User: This site on the Transcription regulator PadR N-terminal domain-containing protein mixes greasy aromatic and aliphatic side chains with lysines and exposed loop backbone. How can a binder cover the nonpolar surface while satisfying the polar groups around it?

The target sequence is: MSNELIHNFLLGFIKLHILYHAQKEPIFGQEFKKELKRHGYDISFGTLYPIFHKLENKGYLKSKQENVNGKIRKYYSITKKGERLGDKWKMYTDNPDKLVLFDKF

The starting minibinder is: SDEEVIELGKYFGKSLRQAEKIKEVLGEEGLDDPEEMEKDIEELKALQEEIADEYLAGKSPNARKLYDEAYEEEAKKQ

Predicted complex (target, then binder):
Amino acid sequence: MSNELIHNFLLGFIKLHILYHAQKEPIFGQEFKKELKRHGYDISFGTLYPIFHKLENKGYLKSKQENVNGKIRKYYSITKKGERLGDKWKMYTDNPDKLVLFDKF
Amino acid sequence: SDEEVIELGKYFGKSLRQAEKIKEVLGEEGLDDPEEMEKDIEELKALQEEIADEYLAGKSPNARKLYDEAYEEEAKKQ
Repeated sequence: MSNELIHNFLLGFIKLHILYHAQKEPIFGQEFKKELKRHGYDISFGTLYPIFHKLENKGYLKSKQENVNGKIRKYYSITKKGERLGDKWKMYTDNPDKLVLFDKF
Repeated sequence: SDEEVIELGKYFGKSLRQAEKIKEVLGEEGLDDPEEMEKDIEELKALQEEIADEYLAGKSPNARKLYDEAYEEEAKKQ
């Protein structure tokens, strides 16, 4: 009952949180997953990669490959469209790092 | 206590405000289905009321007023 509801809001929050984070620095999938876990959100790559792909498809992110310490790594940079949406989210939220949903109670 | 009732109202109001802003931002950009998000918000409201009713059971009518005022005030913040 409430697990599906919590999950739906979490997915919505993650979309906006990705844009908020990408405004500050490019996103690498593994490091972003670790950041979410530090905030208490343990999200699989099977959930995250479709979200990254959707945001790129809609023009909020663009991906690029880079050689980092001899390994090819994919990262996502924010676009101007993504910056606009991230700015709107920052304007509308008290705490862009935290989903406020029964976590205290 | 009155303080705990006010804290609950503020927390639930804050949660509703965030949920509605997520719906507004994502719905305007076509990133989520606005009808499904609206249903999720109505379900959130229903769950909040169920919890609040149980918590406030047996407390004075003033406790309900404190809860309602804190909830509405927090939910309406920009």

Expert: It needs to match both shape and chemistry, since burying a polar group without a partner costs energy. The starting binder uses its first two helices and the loop between them. Every structure here is a model, and every binding outcome is a prediction from such models rather than a measurement. Each mutant is compared with the parent sequence, the best design up to that point.

User: What does Ile51Phe do? This isoleucine in the second helix only grazes target Phe102.

Expert: The mutant is about level in the prediction, so the parent sequence stays. The new ring rests against target Lys104, while binder Tyr11 loses hydrogen bonds to the target backbone nearby. The gain and loss may cancel.

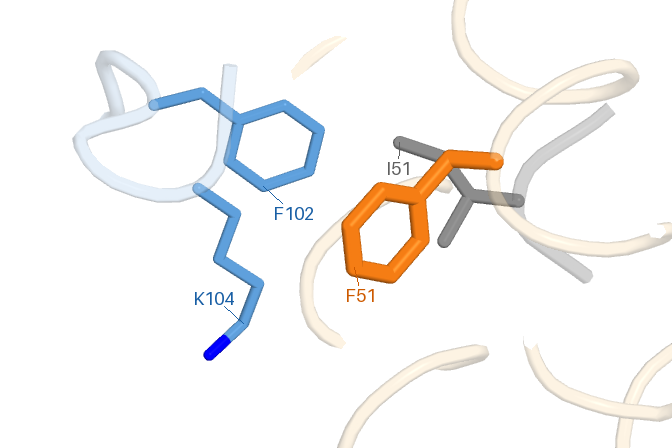
Ile51Phe near target Phe102 and Lys104, with the old side chain gray, the new one orange and target residues blue. Here and below, any dashes link polar atoms that lie close in one sampled model; the discussion ignores those that don't recur across predictions.

User: And Ser15Leu, in the first helix? The serine touches target Val100 and hydrogen bonds to its backbone.

Expert: The score hardly moves, and serine is kept. Leucine reaches target Met1 and Leu101, so nonpolar contact apparently makes up for the missing hydroxyl.

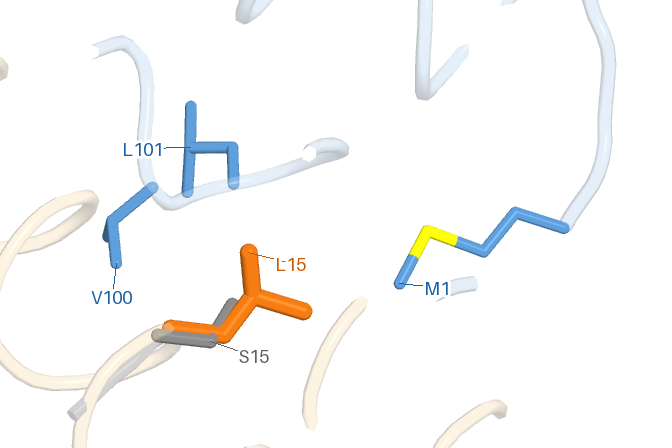
Ser15Leu with target Met1, Val100 and Leu101.

User: What about Lys21Tyr with Asp32Gly? Binder Lys21 lies against target Tyr92, and Asp32, in the binder's loop, forms a salt bridge with target Lys15.

Expert: This pair comes out behind in the prediction and is dropped. The mutant cannot be placed reliably, so its contacts offer no explanation. Glycine removes a charge and loosens the loop, while tyrosine adds bulk, and either could be responsible.

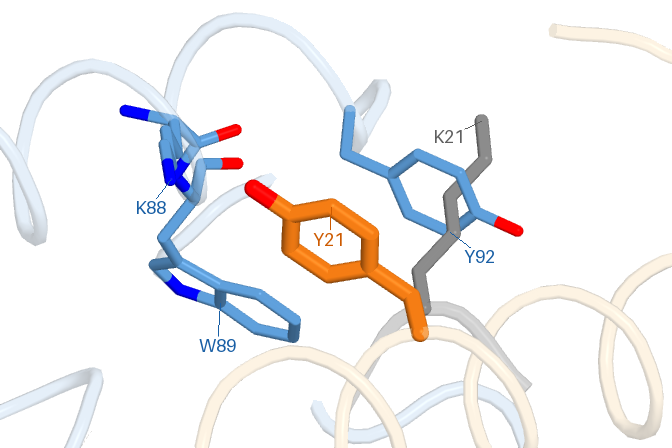
Lys21Tyr with target Lys88, Trp89 and Tyr92.

User: How does Lys21Gln with Val25Ile fare? Binder Val25 sits a turn beyond Lys21, among target Leu16, Leu85, Lys88 and Tyr92.

Expert: It comes out ahead in the prediction and becomes the parent sequence. Glutamine stays against target Tyr92 and adds a hydrogen bond to its backbone. Isoleucine keeps valine's neighbors and also reaches target Trp89. Both the polar bond and the fuller packing plausibly help, but this mutant cannot separate them.

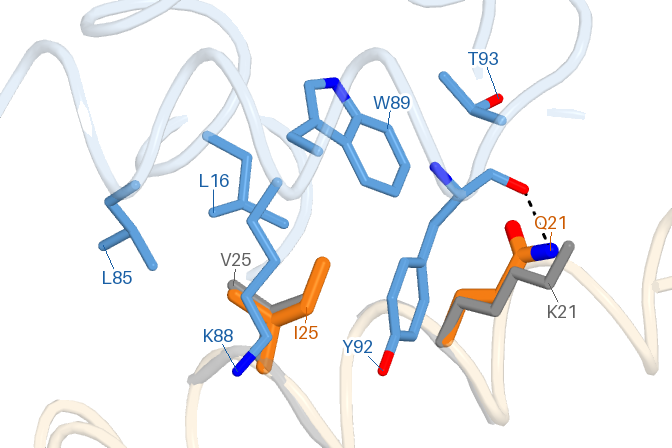
Val25Ile and Lys21Gln with target Leu16, Leu85, Lys88, Trp89, Tyr92 and Thr93.

User: Binder Lys14 now just brushes target Val100. What happens with Lys14Ala?

Expert: The prediction is essentially unchanged, and lysine stays. Alanine makes similarly marginal contact, suggesting that the long side chain contributes little here.

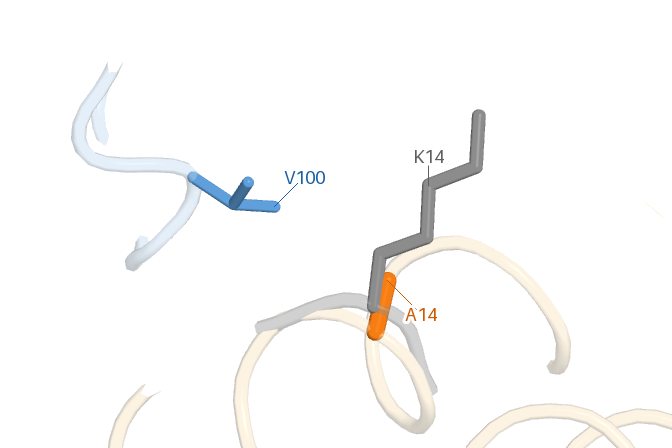
Lys14Ala beside target Val100.

User: What about Leu31Tyr in the loop? The leucine nestles among target Leu55, Lys58 and Tyr60, and its backbone hydrogen bonds to target Lys15 and Lys54.

Expert: By the score it is inferior, so leucine remains. No dependable bound arrangement emerges. One possibility is that the longer, rigid ring cannot fit without pulling the loop backbone away from those lysines.

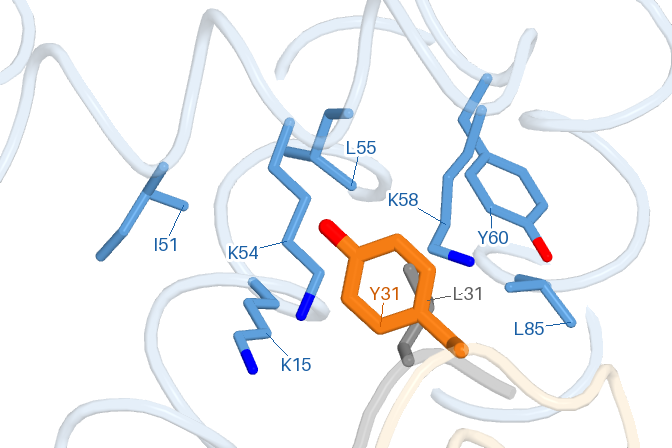
Leu31Tyr with target Lys15, Lys54, Leu55, Lys58 and Tyr60.

User: And Tyr11Phe? In the parent sequence, the tyrosine contacts target Val100, Lys104 and Phe105 and hydrogen bonds to the backbone of target Leu101.

Expert: The two score about alike, and the mutation is not kept. Phenylalanine lies against target Val100 and Asp103 without that hydrogen bond. The hydroxyl seems dispensable, at least while a ring remains.

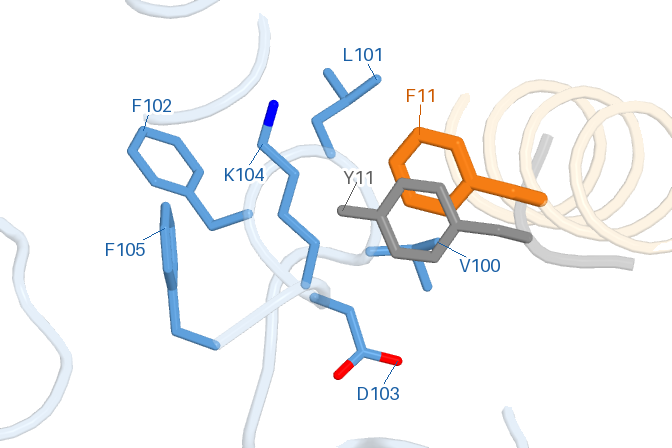
Tyr11Phe alongside the target segment from Val100 to Phe105.

User: Binder Ile22 faces target Gly12, Phe13, Leu16 and Trp89. What does Ile22Met do?

Expert: It comes out far ahead in the prediction and joins the parent sequence. Methionine keeps contact with target Phe13, Leu16 and Trp89. Nearby, binder Gln18 gains a hydrogen bond to the backbone of target Asn95, and binder Gln21 gains one to target Thr93. The flexible, unbranched side chain probably fits this aromatic pocket in a way that lets its neighbors settle against the target's loop.

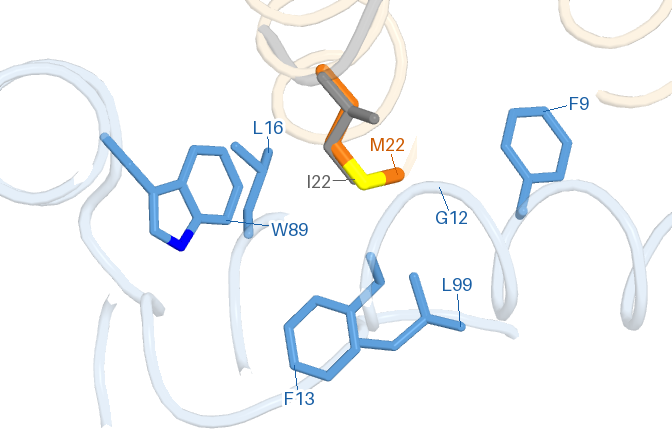
Ile22Met among target Phe9, Gly12, Phe13, Leu16, Trp89 and Leu99.

User: What of Leu8Phe, Glu29Met and Asp32Ala together? Leu8 touches target Phe105, Glu29 hydrogen bonds to target Tyr60 and touches target Leu85, and Asp32 pairs with target Lys15.

Expert: The combination is inferior by the score and is set aside. Phenylalanine still meets target Phe105, and methionine lies against target Leu19, Tyr60 and Leu85, but alanine has no lasting partner. The salt bridge disappears, as do the hydrogen bonds to target Asn95 and Thr93. These polar losses may outweigh the added packing.

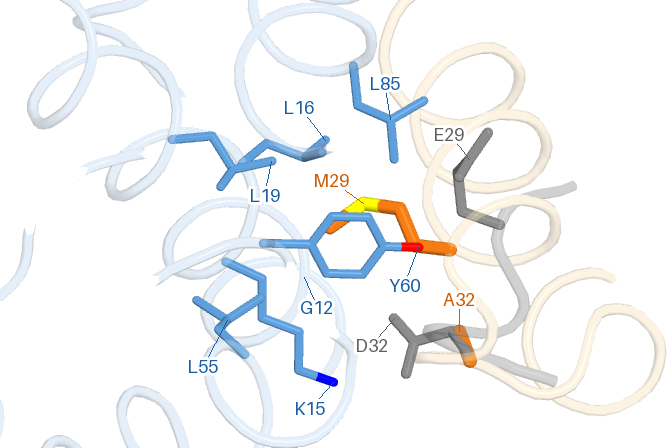
Glu29Met and Asp32Ala with target Lys15, Leu19, Tyr60 and Leu85.

User: How about Leu26Tyr? That leucine covers target Gly12, Lys15 and Leu16.

Expert: The mutant falls far behind in the prediction and is discarded. Its position on the target is uncertain, so any reason is tentative. Glycine leaves a shallow hollow on the target helix, which may accommodate leucine but not a long ring with a polar tip.

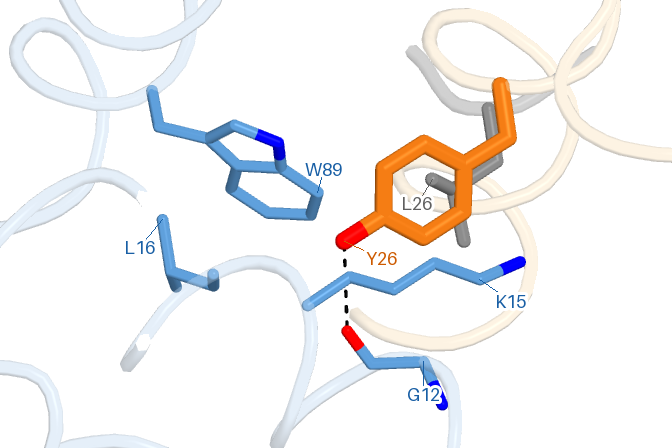
Leu26Tyr with target Gly12, Lys15, Leu16 and Trp89.

User: And Glu29Trp with Asp32Leu, replacing the acidic partners of target Tyr60 and Lys15?

Expert: This mutant is far inferior by the score, and both acids stay. Tryptophan spreads over target Tyr60, Lys81 and Leu85, while leucine finds no consistent contact. The bridge to target Lys15 is gone, along with one between binder Arg17 and target Asp94. Every mutant lacking binder Asp32 has fallen behind, which suggests its charge matters, though none changes it alone.

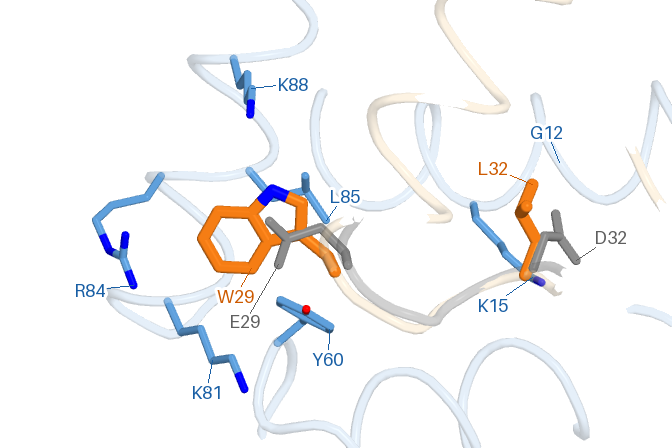
Glu29Trp and Asp32Leu with target Lys15, Tyr60, Lys81 and Leu85.

User: What happens with Ser15Leu, Gln21Phe and Met22Gln? The serine bonds to target Val100, the glutamine bonds to target Tyr92 and Thr93, and the methionine meets target Phe13, Leu16 and Trp89.

Expert: They come out behind in the prediction, leaving the parent sequence as it is. Leucine contacts target Val100, Phe102 and Phe105. Phenylalanine meets target Trp89 and Tyr92 but cannot make glutamine's hydrogen bonds. Binder Gln22 bonds to the backbone of target Phe9 and loses target Trp89. Since Ser15Leu alone is neutral in an earlier background, the likelier costs are the lost bonds at position 21 and an amide in a greasy pocket.

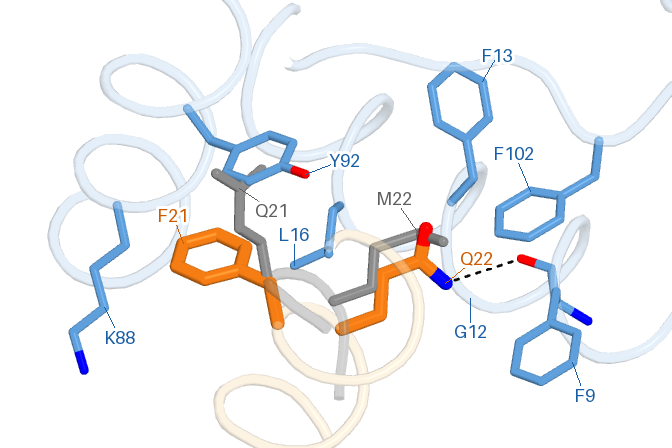
Met22Gln and Gln21Phe with target Phe9, Phe13, Leu16 and Tyr92.

User: Binder Tyr55, in the second helix, has no persistent contact with the target. What does Tyr55Lys do?

Expert: It is superior by the score and is carried forward. Lysine has no regular target partner either, so the contacts do not explain the gain. An effect on the acidic binder's overall charge or on its fold is possible.

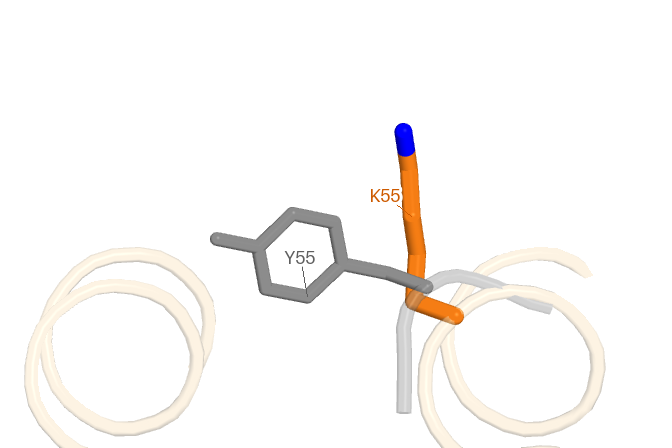
Tyr55Lys, with no target residue close enough to be drawn.

User: What about Ile25Val with Leu47Glu? Ile25 now touches target Leu85, Trp89 and Tyr92, and Leu47 touches target Phe105.

Expert: The prediction is roughly a tie, and neither is adopted. Valine loses target Trp89, while glutamate turns toward target Met1 and hydrogen bonds to the backbone of target Ser2. Binder Met22 picks up target Phe9 and Leu99. Either both positions are tolerant or the changes offset each other.

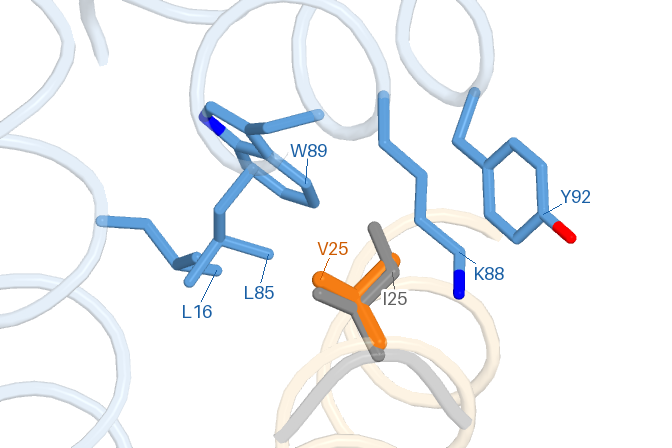
Ile25Val with target Leu16, Leu85, Lys88, Trp89 and Tyr92.

User: And Glu36Lys? This second-helix glutamate has no stable partner on the target.

Expert: It scores about even with the parent sequence, which is retained. Lysine only skims target Asn8, so the position is probably too peripheral for its charge to matter much.

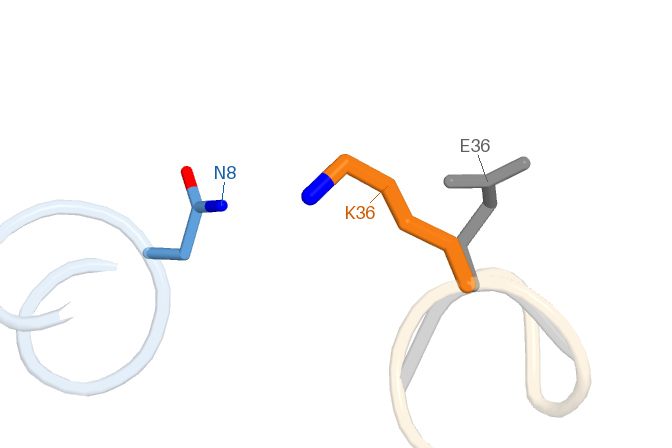
Glu36Lys near target Asn8.

User: How do Glu43Lys, Gln48Met and Lys76Ala fare? Glu43 leans on target Leu5, while Gln48 and the third helix's Lys76 make no sustained target contact.

Expert: Together they come out ahead in the prediction, and all three enter the parent sequence. Binder Lys43 keeps target Leu5, Met48 reaches target Phe105, and Ala76 remains uninvolved. Binder Met22 also gains target Leu99. Extra nonpolar cover for target Phe105 is a plausible reason, but no single mutation can take the credit.

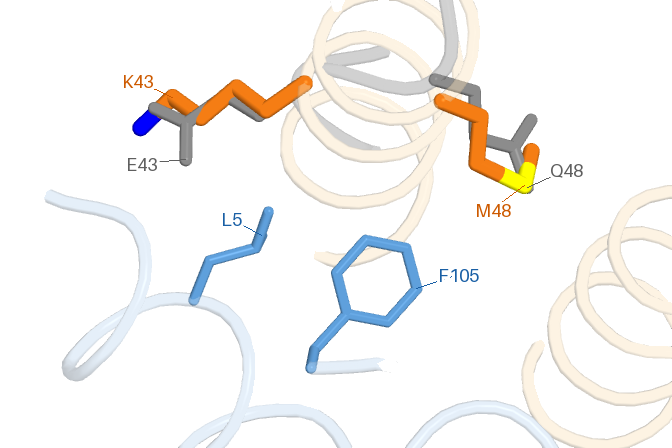
Glu43Lys and Gln48Met with target Leu5 and Phe105.

User: What of Arg17Lys, Gln18Glu and Gly30Tyr? Arg17 pairs with target Asp94. Gln18 touches target Trp89, Leu99 and Val100 and bonds to the backbone of target Asn95, Lys98 and Val100. Gly30's backbone bonds to target Lys58.

Expert: The prediction puts this mutant far behind, and it is dropped. Lysine does not keep the salt bridge. Glutamate bonds to the backbone of target Val100 and Leu101 but loses Asn95 and Lys98, perhaps because it cannot donate hydrogen bonds as glutamine does. Tyrosine lies against target Asn8 and Phe9, suggesting a shifted binder loop. Any of these could contribute.

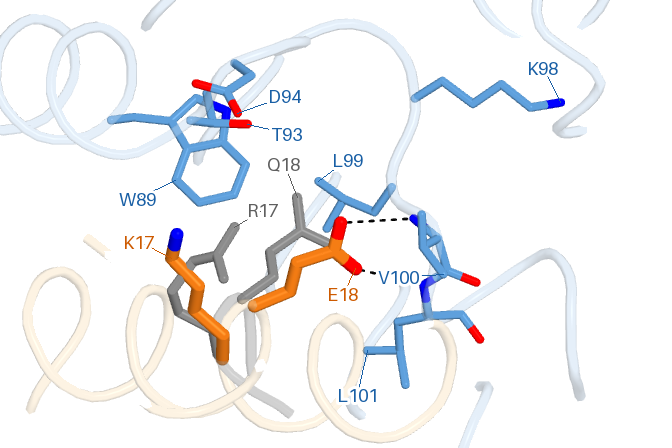
Gln18Glu and Arg17Lys with target Trp89, Asp94, Lys98, Leu99, Val100 and Leu101.

User: And Asp40Leu with Leu44Trp? Asp40 touches target Leu5 and Phe9 and hydrogen bonds to target Asn8, while Leu44 contacts target Phe9 and Phe105.

Expert: The pair is inferior by the score and is not kept. Leucine retains aspartate's neighbors without the hydrogen bond. Tryptophan spans target Leu5, Phe9, Leu101 and Phe105, but binder Phe12, Leu47 and Met48 all lose target Phe105. The large ring may gain its contacts at their expense.

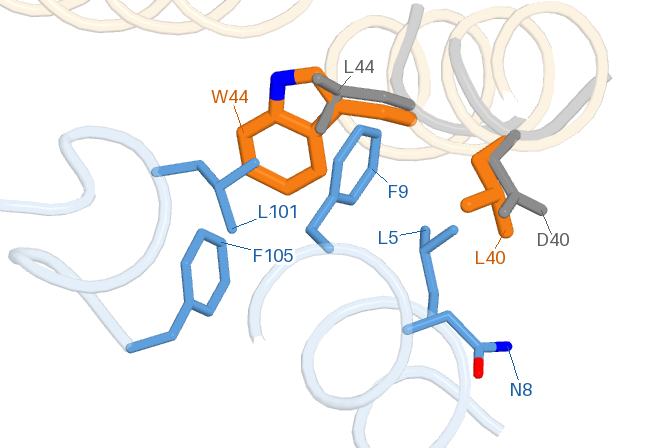
Leu44Trp and Asp40Leu with target Leu5, Asn8, Phe9, Leu101 and Phe105.

User: Which design is best overall?

Expert: It carries Lys21Gln, Ile22Met, Val25Ile, Glu43Lys, Gln48Met, Tyr55Lys and Lys76Ala. It comes out far ahead of the start in the prediction, with a confidently modeled interface.

Its sequence is: SDEEVIELGKYFGKSLRQAEQMKEILGEEGLDDPEEMEKDIEKLKALMEEIADEKLAGKSPNARKLYDEAYEEEAAKQ

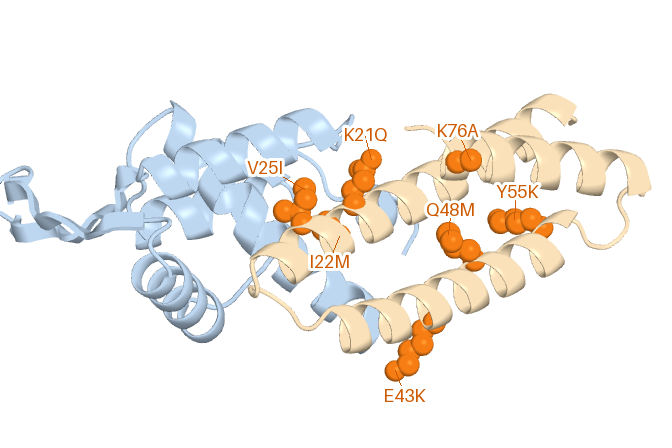
The whole final complex, with the target pale blue, the binder pale orange and side chains that differ from the start as orange spheres.

User: What does this target want from a binder?

Expert: The predictions favor a fitted aliphatic core, most clearly methionine at binder position 22 against target Phe13, Leu16 and Trp89. Isoleucine or valine at 25 and leucines at 26 and 31 extend that core. On the binder's second helix, Leu44, Leu47 and Met48 share target Phe105.

Around this, they favor matched polar groups: binder Gln18 and Gln21 for the target backbone, Arg17 for target Asp94, Glu29 for target Tyr60, Asp32 for target Lys15 and Asp40 for target Asn8. These preferences rest on combined mutations, so each is less certain. Binder positions 11, 14, 15, 36 and 51 tolerate the single substitutions tried.

The predictions disfavor tyrosine at binder positions 26 and 31 and, more tentatively, aromatic bulk at 21, 29, 30 and 44, a polar residue at 22, and trading the binder's paired charges for greasy side chains.